User: How can a binder grip a surface of mostly polar and charged side chains, which water already solvates well? The site is on a metal dependent phosphohydrolase from Thermodesulfobacteriota.

Target sequence: MTYQERKGQLVKALADFFEQDYRRIGHAIEVLQEAEKLLTEHPGADAEVLLASALLHDVGIKPSEERLGYNNGQTQEELGPPVASRILQHCGFTSCKIPLVAAIIGNHHSPSRIAAVELEILKQADRVVNRRSA

Starting minibinder, 93 residues: MKYRLTVDDEEHILEFTPIGPNRFKAYDPEEDITYNAYLRNSPQYGLSITLQIVDSEEEPTIQADEPLEDGMKGKLWYDGEDDEHDAVFERID

Backbone model:
Amino acid sequence: MTYQERKGQLVKALADFFEQDYRRIGHAIEVLQEAEKLLTEHPGADAEVLLASALLHDVGIKPSEERLGYNNGQTQEELGPPVASRILQHCGFTSCKIPLVAAIIGNHHSPSRIAAVELEILKQADRVVNRRSA
Amino acid sequence: MKYRLTVDDEEHILEFTPIGPNRFKAYDPEEDITYNAYLRNSPQYGLSITLQIVDSEEEPTIQADEPLEDGMKGKLWYDGEDDEHDAVFERID
Repeated sequence: MTYQERKGQLVKALADFFEQDYRRIGHAIEVLQEAEKLLTEHPGADAEVLLASALLHDVGIKPSEERLGYNNGQTQEELGPPVASRILQHCGFTSCKIPLVAAIIGNHHSPSRIAAVELEILKQADRVVNRRSA
Repeated sequence: MKYRLTVDDEEHILEFTPIGPNRFKAYDPEEDITYNAYLRNSPQYGLSITLQIVDSEEEPTIQADEPLEDGMKGKLWYDGEDDEHDAVFERID
């Protein structure tokens, strides 16, 4: 499956997951766009891992709000990885890469505990997009 | 309930008001900022408290990775940043 075919598949999965929450869908797409710009500066980064991580980094928000009535970085990191893994499994995503995507999502709000360039790219991309909204 | 939060030797006074199980409003009178404070116990972080500015979905938050108790010491980090800060949380009333 090509990068562009995977991107289309995962954008559809993102939209199906968030339904009418267009702001969160839009945010994830903007973060991906920034991450893609940064990818050219990081030859060691795995484009497929970054793609999935950027599109799915906020999926923990939904179970956080449903189960707790609120969300924050801690609850997203706790509840997001299982949701992302399930979505990726259903999409037939590269199975050996799913654990890294889940680990990245589980660390995107707190000090980095893994040495993954894709995590650093995601944090930077998310920061850029969030500053535009300020 | 009044607490002193010391972050890297910088002191902050926070006034906690319970609003539910493990949930508080935390008011900083010096900065005139109100936080939603969420106390959690989770396998990933252990006991922790997250401070989140009221009515902000993407504003920086102050998070501790250990429970806030009288005399408790832990680490504090701001949302999405790698720097960790030494934090001490003390009840003062």

Advisor: It has to replace the displaced water with well-placed hydrogen bonds and salt bridges, and cover what nonpolar surface there is. All structures and binding outcomes here are computed, not measured.

User: What does Y45F do, on the binder's fifth strand?

Advisor: Predicted binding is improved, so this candidate becomes the incumbent, the design that further substitutions build on and are compared with. Tyr45 lies against target Gln74 and Glu77 and hydrogen-bonds to the latter. Phenylalanine gives up that bond but also reaches target Glu78 and Ser110, while binder Arg40 gains a hydrogen bond to target Tyr70. The broader contact may outweigh the lost hydroxyl.

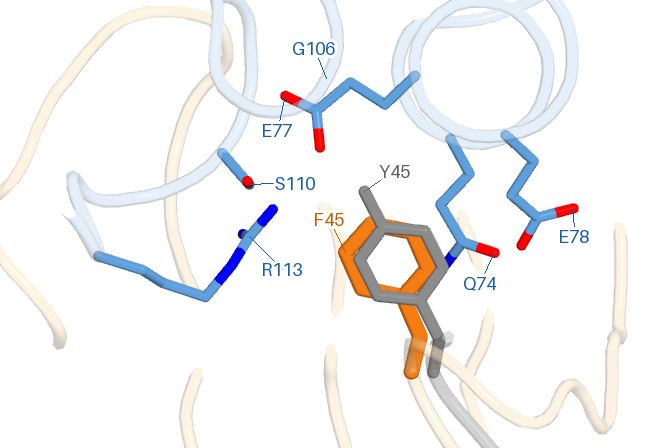
Y45F near target Gln74, Glu77, Glu78 and Ser110, with the old side chain gray, the new one orange and target residues blue. Each close-up shows one of several predicted models, with close polar atoms joined by dashes; only those that persist from model to model count as bonds in the text.

User: And T50Y, on the same strand?

Advisor: It reduces predicted binding. Both side chains rest against target Asn72, so the ring finds no new partner. Binder Arg23 now meets target Tyr70, but binder Arg40 loses its bond to that residue.

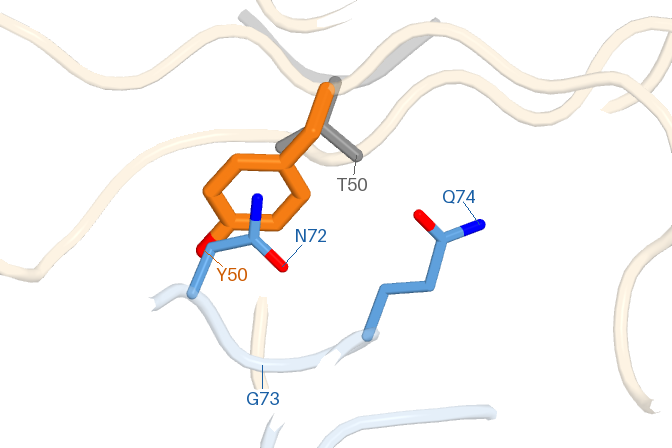
T50Y beside target Asn72, Gly73 and Gln74.

User: What about W77N, on strand eight?

Advisor: Predicted binding is unchanged, and the incumbent stays. Tryptophan covers target Ser110 and Pro111, whereas asparagine reaches only Pro111. The large ring appears dispensable here.

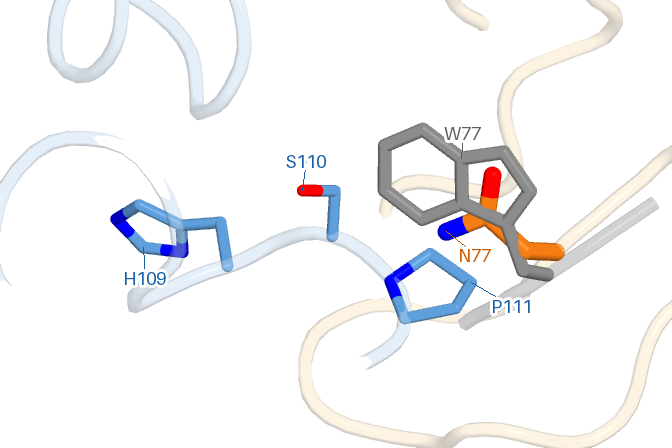
W77N with target His109, Ser110 and Pro111.

User: How does Q52R fare, on strand five?

Advisor: It leaves predicted binding about the same and is not kept. Glutamine only grazes target Asn71 and Asn72. Arginine hydrogen-bonds to the backbone and side chain of Asn71, perhaps gaining no more than it pays to shed water.

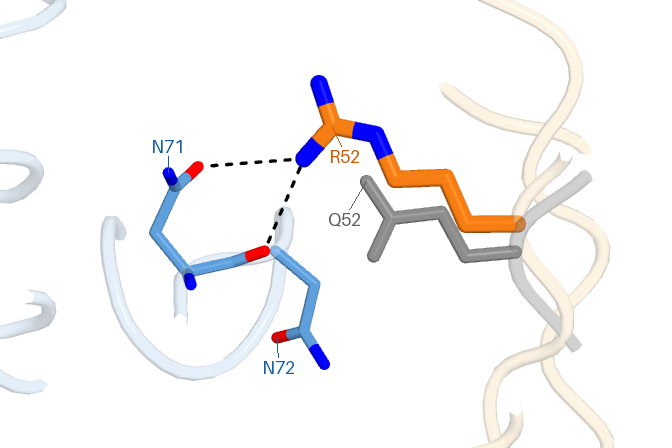
Q52R next to target Asn71 and Asn72.

User: What happens with T50H?

Advisor: Predicted binding is reduced. Histidine keeps threonine's contact with target Asn72, but the bond from binder Arg40 to target Tyr70 disappears, as it does with tyrosine here. This position may suit a small side chain better than a ring.

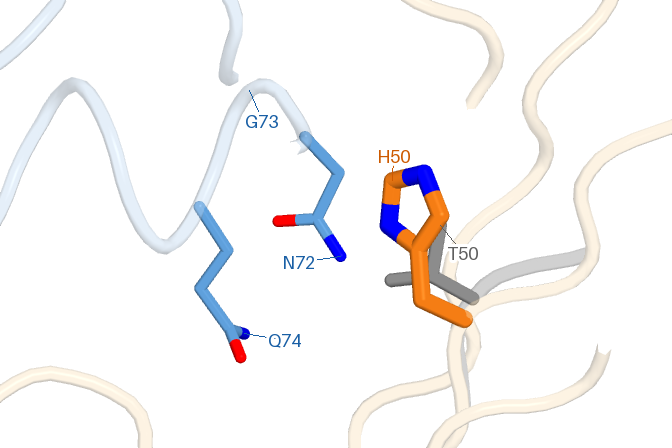
T50H near target Asn72, Gly73 and Gln74.

User: And R40L, on strand four?

Advisor: Predicted binding is sharply reduced. Arginine forms a salt bridge with target Glu78, hydrogen-bonds to Tyr70 and lies along Thr75. Leucine trades all this for contact with target Gln74, and probably fails for lack of charge and reach.

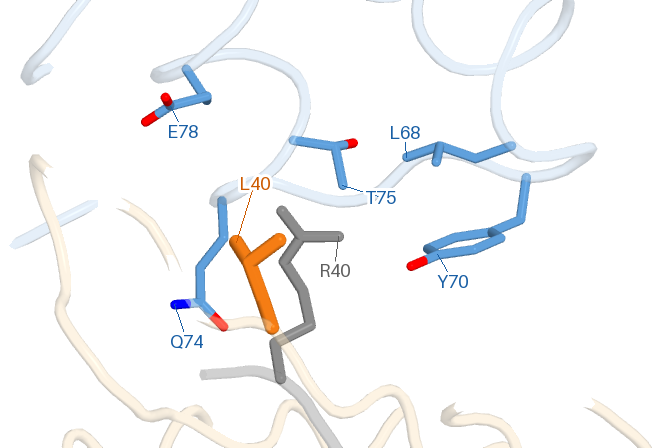
R40L among target Tyr70, Gln74, Thr75 and Glu78.

User: What does the loop substitution E59P do?

Advisor: Predicted binding is unchanged, so Glu59 stays. Its hydrogen bond to the backbone of target Gly73 is lost, and proline makes no lasting contact. Binder Gln52 gains a bond to target Asn72, which may compensate.

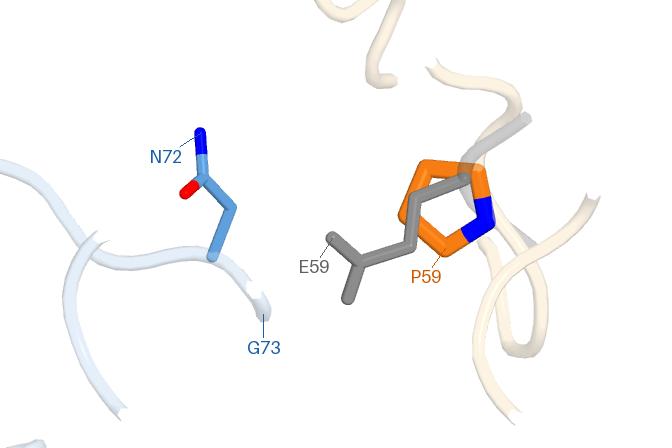
E59P beside target Asn72 and Gly73.

User: How about Q52H?

Advisor: This candidate has reduced predicted binding. Histidine loses glutamine's faint contact with target Asn71 and Asn72, and binder Arg40 lets go of target Tyr70. Q52R loses that same bond without penalty, so the contacts do not fully explain the result.

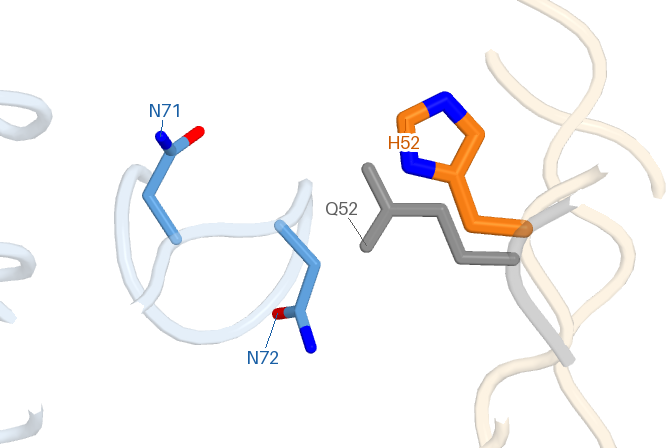
Q52H with target Asn71 and Asn72.

User: And Y38I, on strand four?

Advisor: Predicted binding is improved, and Ile38 joins Phe45 in the incumbent. Both old and new residues sit against target Tyr70, and binder Thr50 loses contact with target Asn72. A compact branched side chain may fit the target's ring better, but the contacts show no clear cause.

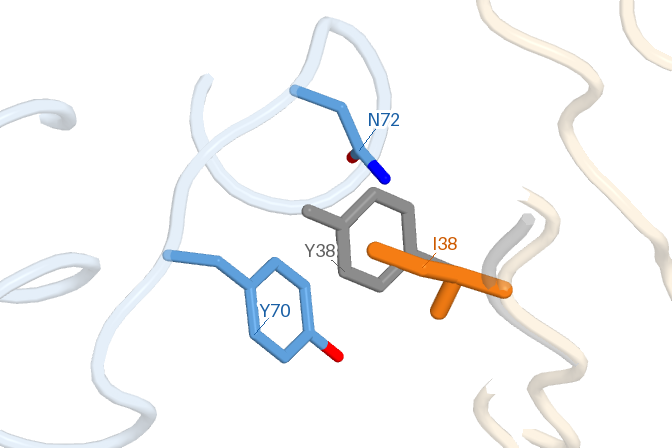
Y38I near target Tyr70 and Asn72.

User: What comes of S42R, further along that strand?

Advisor: It greatly reduces predicted binding. Serine hydrogen-bonds to target Glu78, while arginine, despite its complementary charge, meets target Gln74 instead. Binder Arg40, Gln44 and Phe45 also lose interactions with target Tyr70, Glu78 and Gln74 respectively, which suggests crowding.

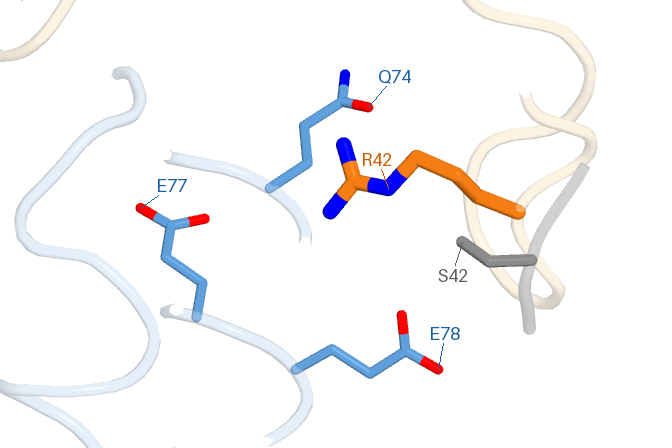
S42R with target Gln74, Glu77 and Glu78.

User: What about W77K/D79Y, on strand eight and the adjoining loop?

Advisor: Predicted binding is greatly reduced. In the incumbent, Trp77 covers target Ser110 and Pro111, and Asp79 hydrogen-bonds to target His109. The candidate cannot be placed reliably on the target, so its contacts are unknown, and neither substitution can be blamed alone.

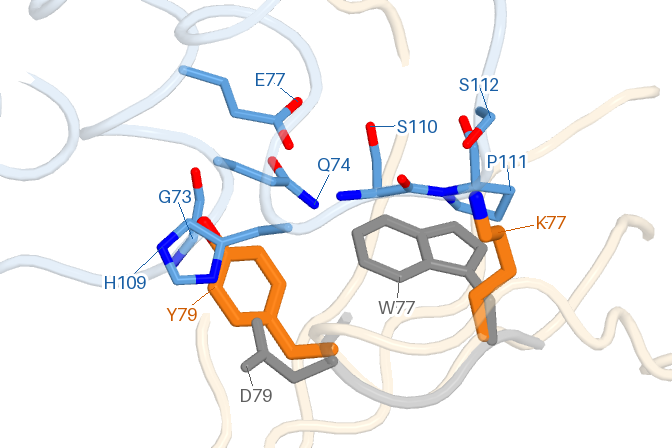
W77K/D79Y laid onto the incumbent's pose, near target His109, Ser110 and Pro111.

User: And E57Y/D79S, both in loops?

Advisor: The pair improves predicted binding, and both enter the incumbent. Glu57 has no stable partner, whereas Tyr57 lies against target Asn130 and Arg131 and hydrogen-bonds to the arginine. Ser79 retains a hydrogen bond to target His109, without aspartate's packing. The added patch is a plausible cause, but neither substitution is tested alone.

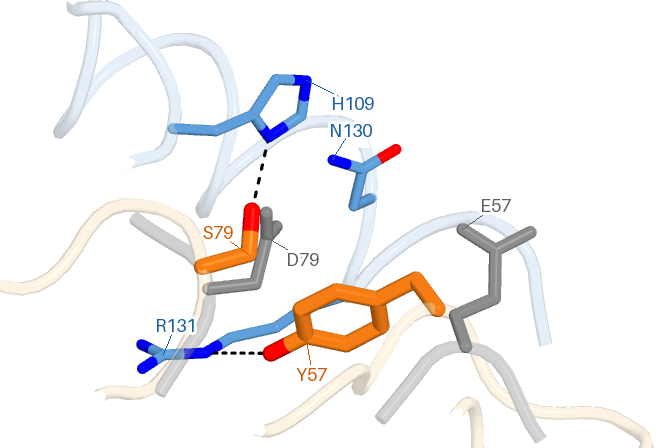
E57Y/D79S with target His109, Asn130 and Arg131.

User: What does R23P do, on strand three?

Advisor: Predicted binding is unchanged, and Arg23 remains. Arginine only skims target Gly69 and Tyr70, and proline just brushes Tyr70. The position seems peripheral, although binder Asn22, Ile38 and Thr50 pick up contacts.

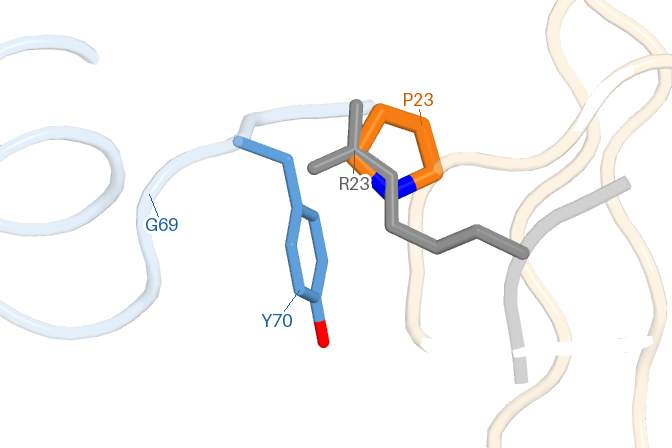
R23P beside target Gly69 and Tyr70.

User: How does D82L fare, in the loop after strand eight?

Advisor: Predicted binding is reduced. Aspartate hydrogen-bonds to the backbone and side chain of target Ser112 and forms a salt bridge with Lys123. Leucine can do neither and hardly reaches the surface, which likely explains the loss.

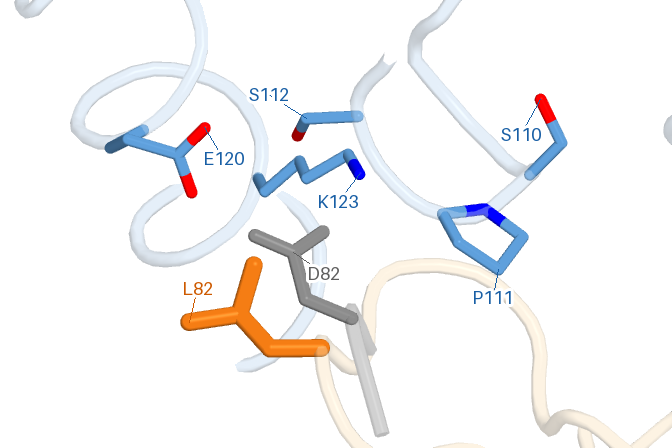
D82L near target Pro111, Ser112, Glu120 and Lys123.

User: And R40P?

Advisor: There is a large reduction in predicted binding. In this incumbent, Arg40 hydrogen-bonds to target Tyr70 and Gln74, contacts Thr75 and pairs with Glu78. Proline makes only glancing contacts, and binder Ser42 also loses its bond to target Glu78. Proline may strain the strand, but leucine's similar outcome points to the missing arginine.

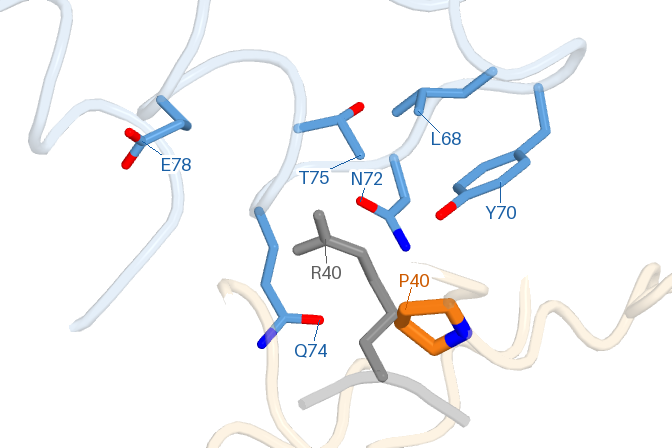
R40P among target Tyr70, Gln74, Thr75 and Glu78.

User: What about F45W/E81M?

Advisor: Together they leave predicted binding unchanged, and neither is kept. Tryptophan preserves phenylalanine's contacts, adding target Ser110 and a hydrogen bond to Glu78. In the binder's loop, Met81 settles against target Arg127, which Glu81 only grazes. Extra contacts need not bring a net gain.

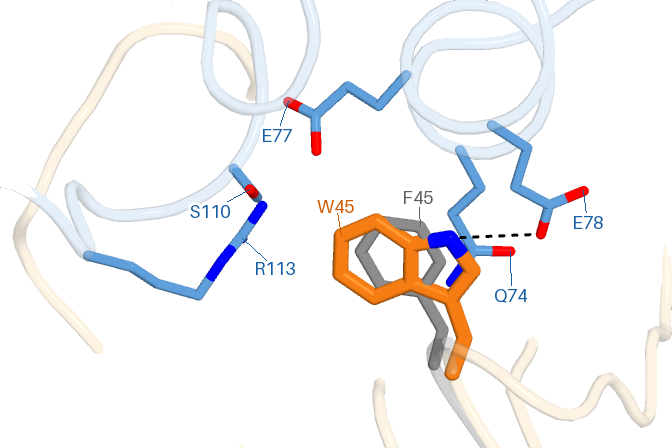
F45W with target Gln74, Glu77, Glu78 and Ser110.

User: And the reversal, F45Y?

Advisor: Predicted binding is about the same, so Phe45 stays. Tyrosine keeps the contacts with target Gln74 and Glu78 and swaps packing against Glu77 for a hydrogen bond. Phenylalanine's earlier advantage may depend on the surrounding sequence.

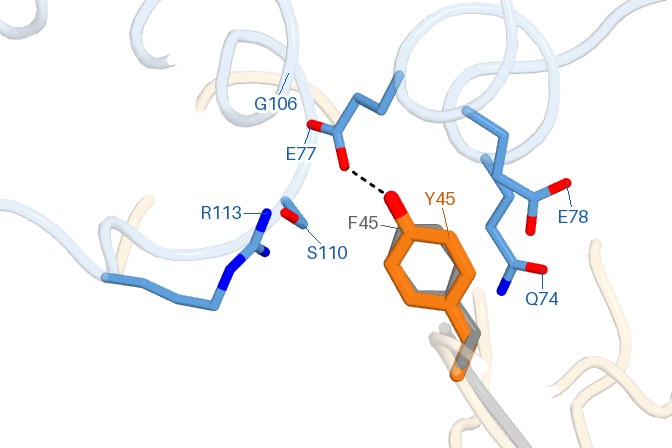
F45Y near target Gln74, Glu77 and Glu78.

User: Which design is best overall?

Advisor: The incumbent carrying Y38I/Y45F/E57Y/D79S. Its predicted binding is greatly improved over the start, and its interface is modelled with confidence.

Final sequence: MKYRLTVDDEEHILEFTPIGPNRFKAYDPEEDITYNAILRNSPQFGLSITLQIVDSYEEPTIQADEPLEDGMKGKLWYSGEDDEHDAVFERID

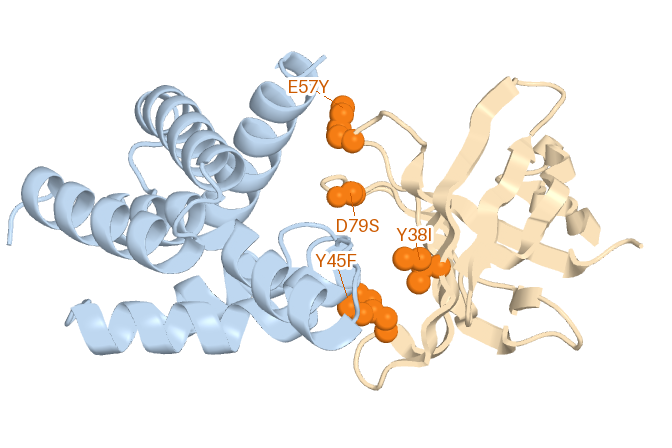
The whole final complex, with the target pale blue, the binder pale orange and side chains that differ from the start as orange spheres.

User: What does this target want from a binder?

Advisor: The predictions favor polar anchors, above all binder Arg40, which spans target Tyr70, Gln74 and Glu78. They also favor a small hydrogen-bonding residue such as binder Ser42 beside target Glu78, and binder Asp82 facing target Ser112 and Lys123.

Around these, they favor binder Ile38 against target Tyr70, and the combination of binder Tyr57 at target Asn130 and Arg131 with binder Ser79 at target His109. Binder position 45 accommodates an aromatic ring against the target helix bearing Gln74 and Glu78, with no clear preference among rings in the final setting. Binder positions 23, 59 and 77 tolerate the single substitutions tried.

On the binder, the predictions argue against rings at 50, histidine at 52, the W77K/D79Y pair, a long side chain like arginine at 42, and nonpolar replacements for the charged anchors at 40 and 82.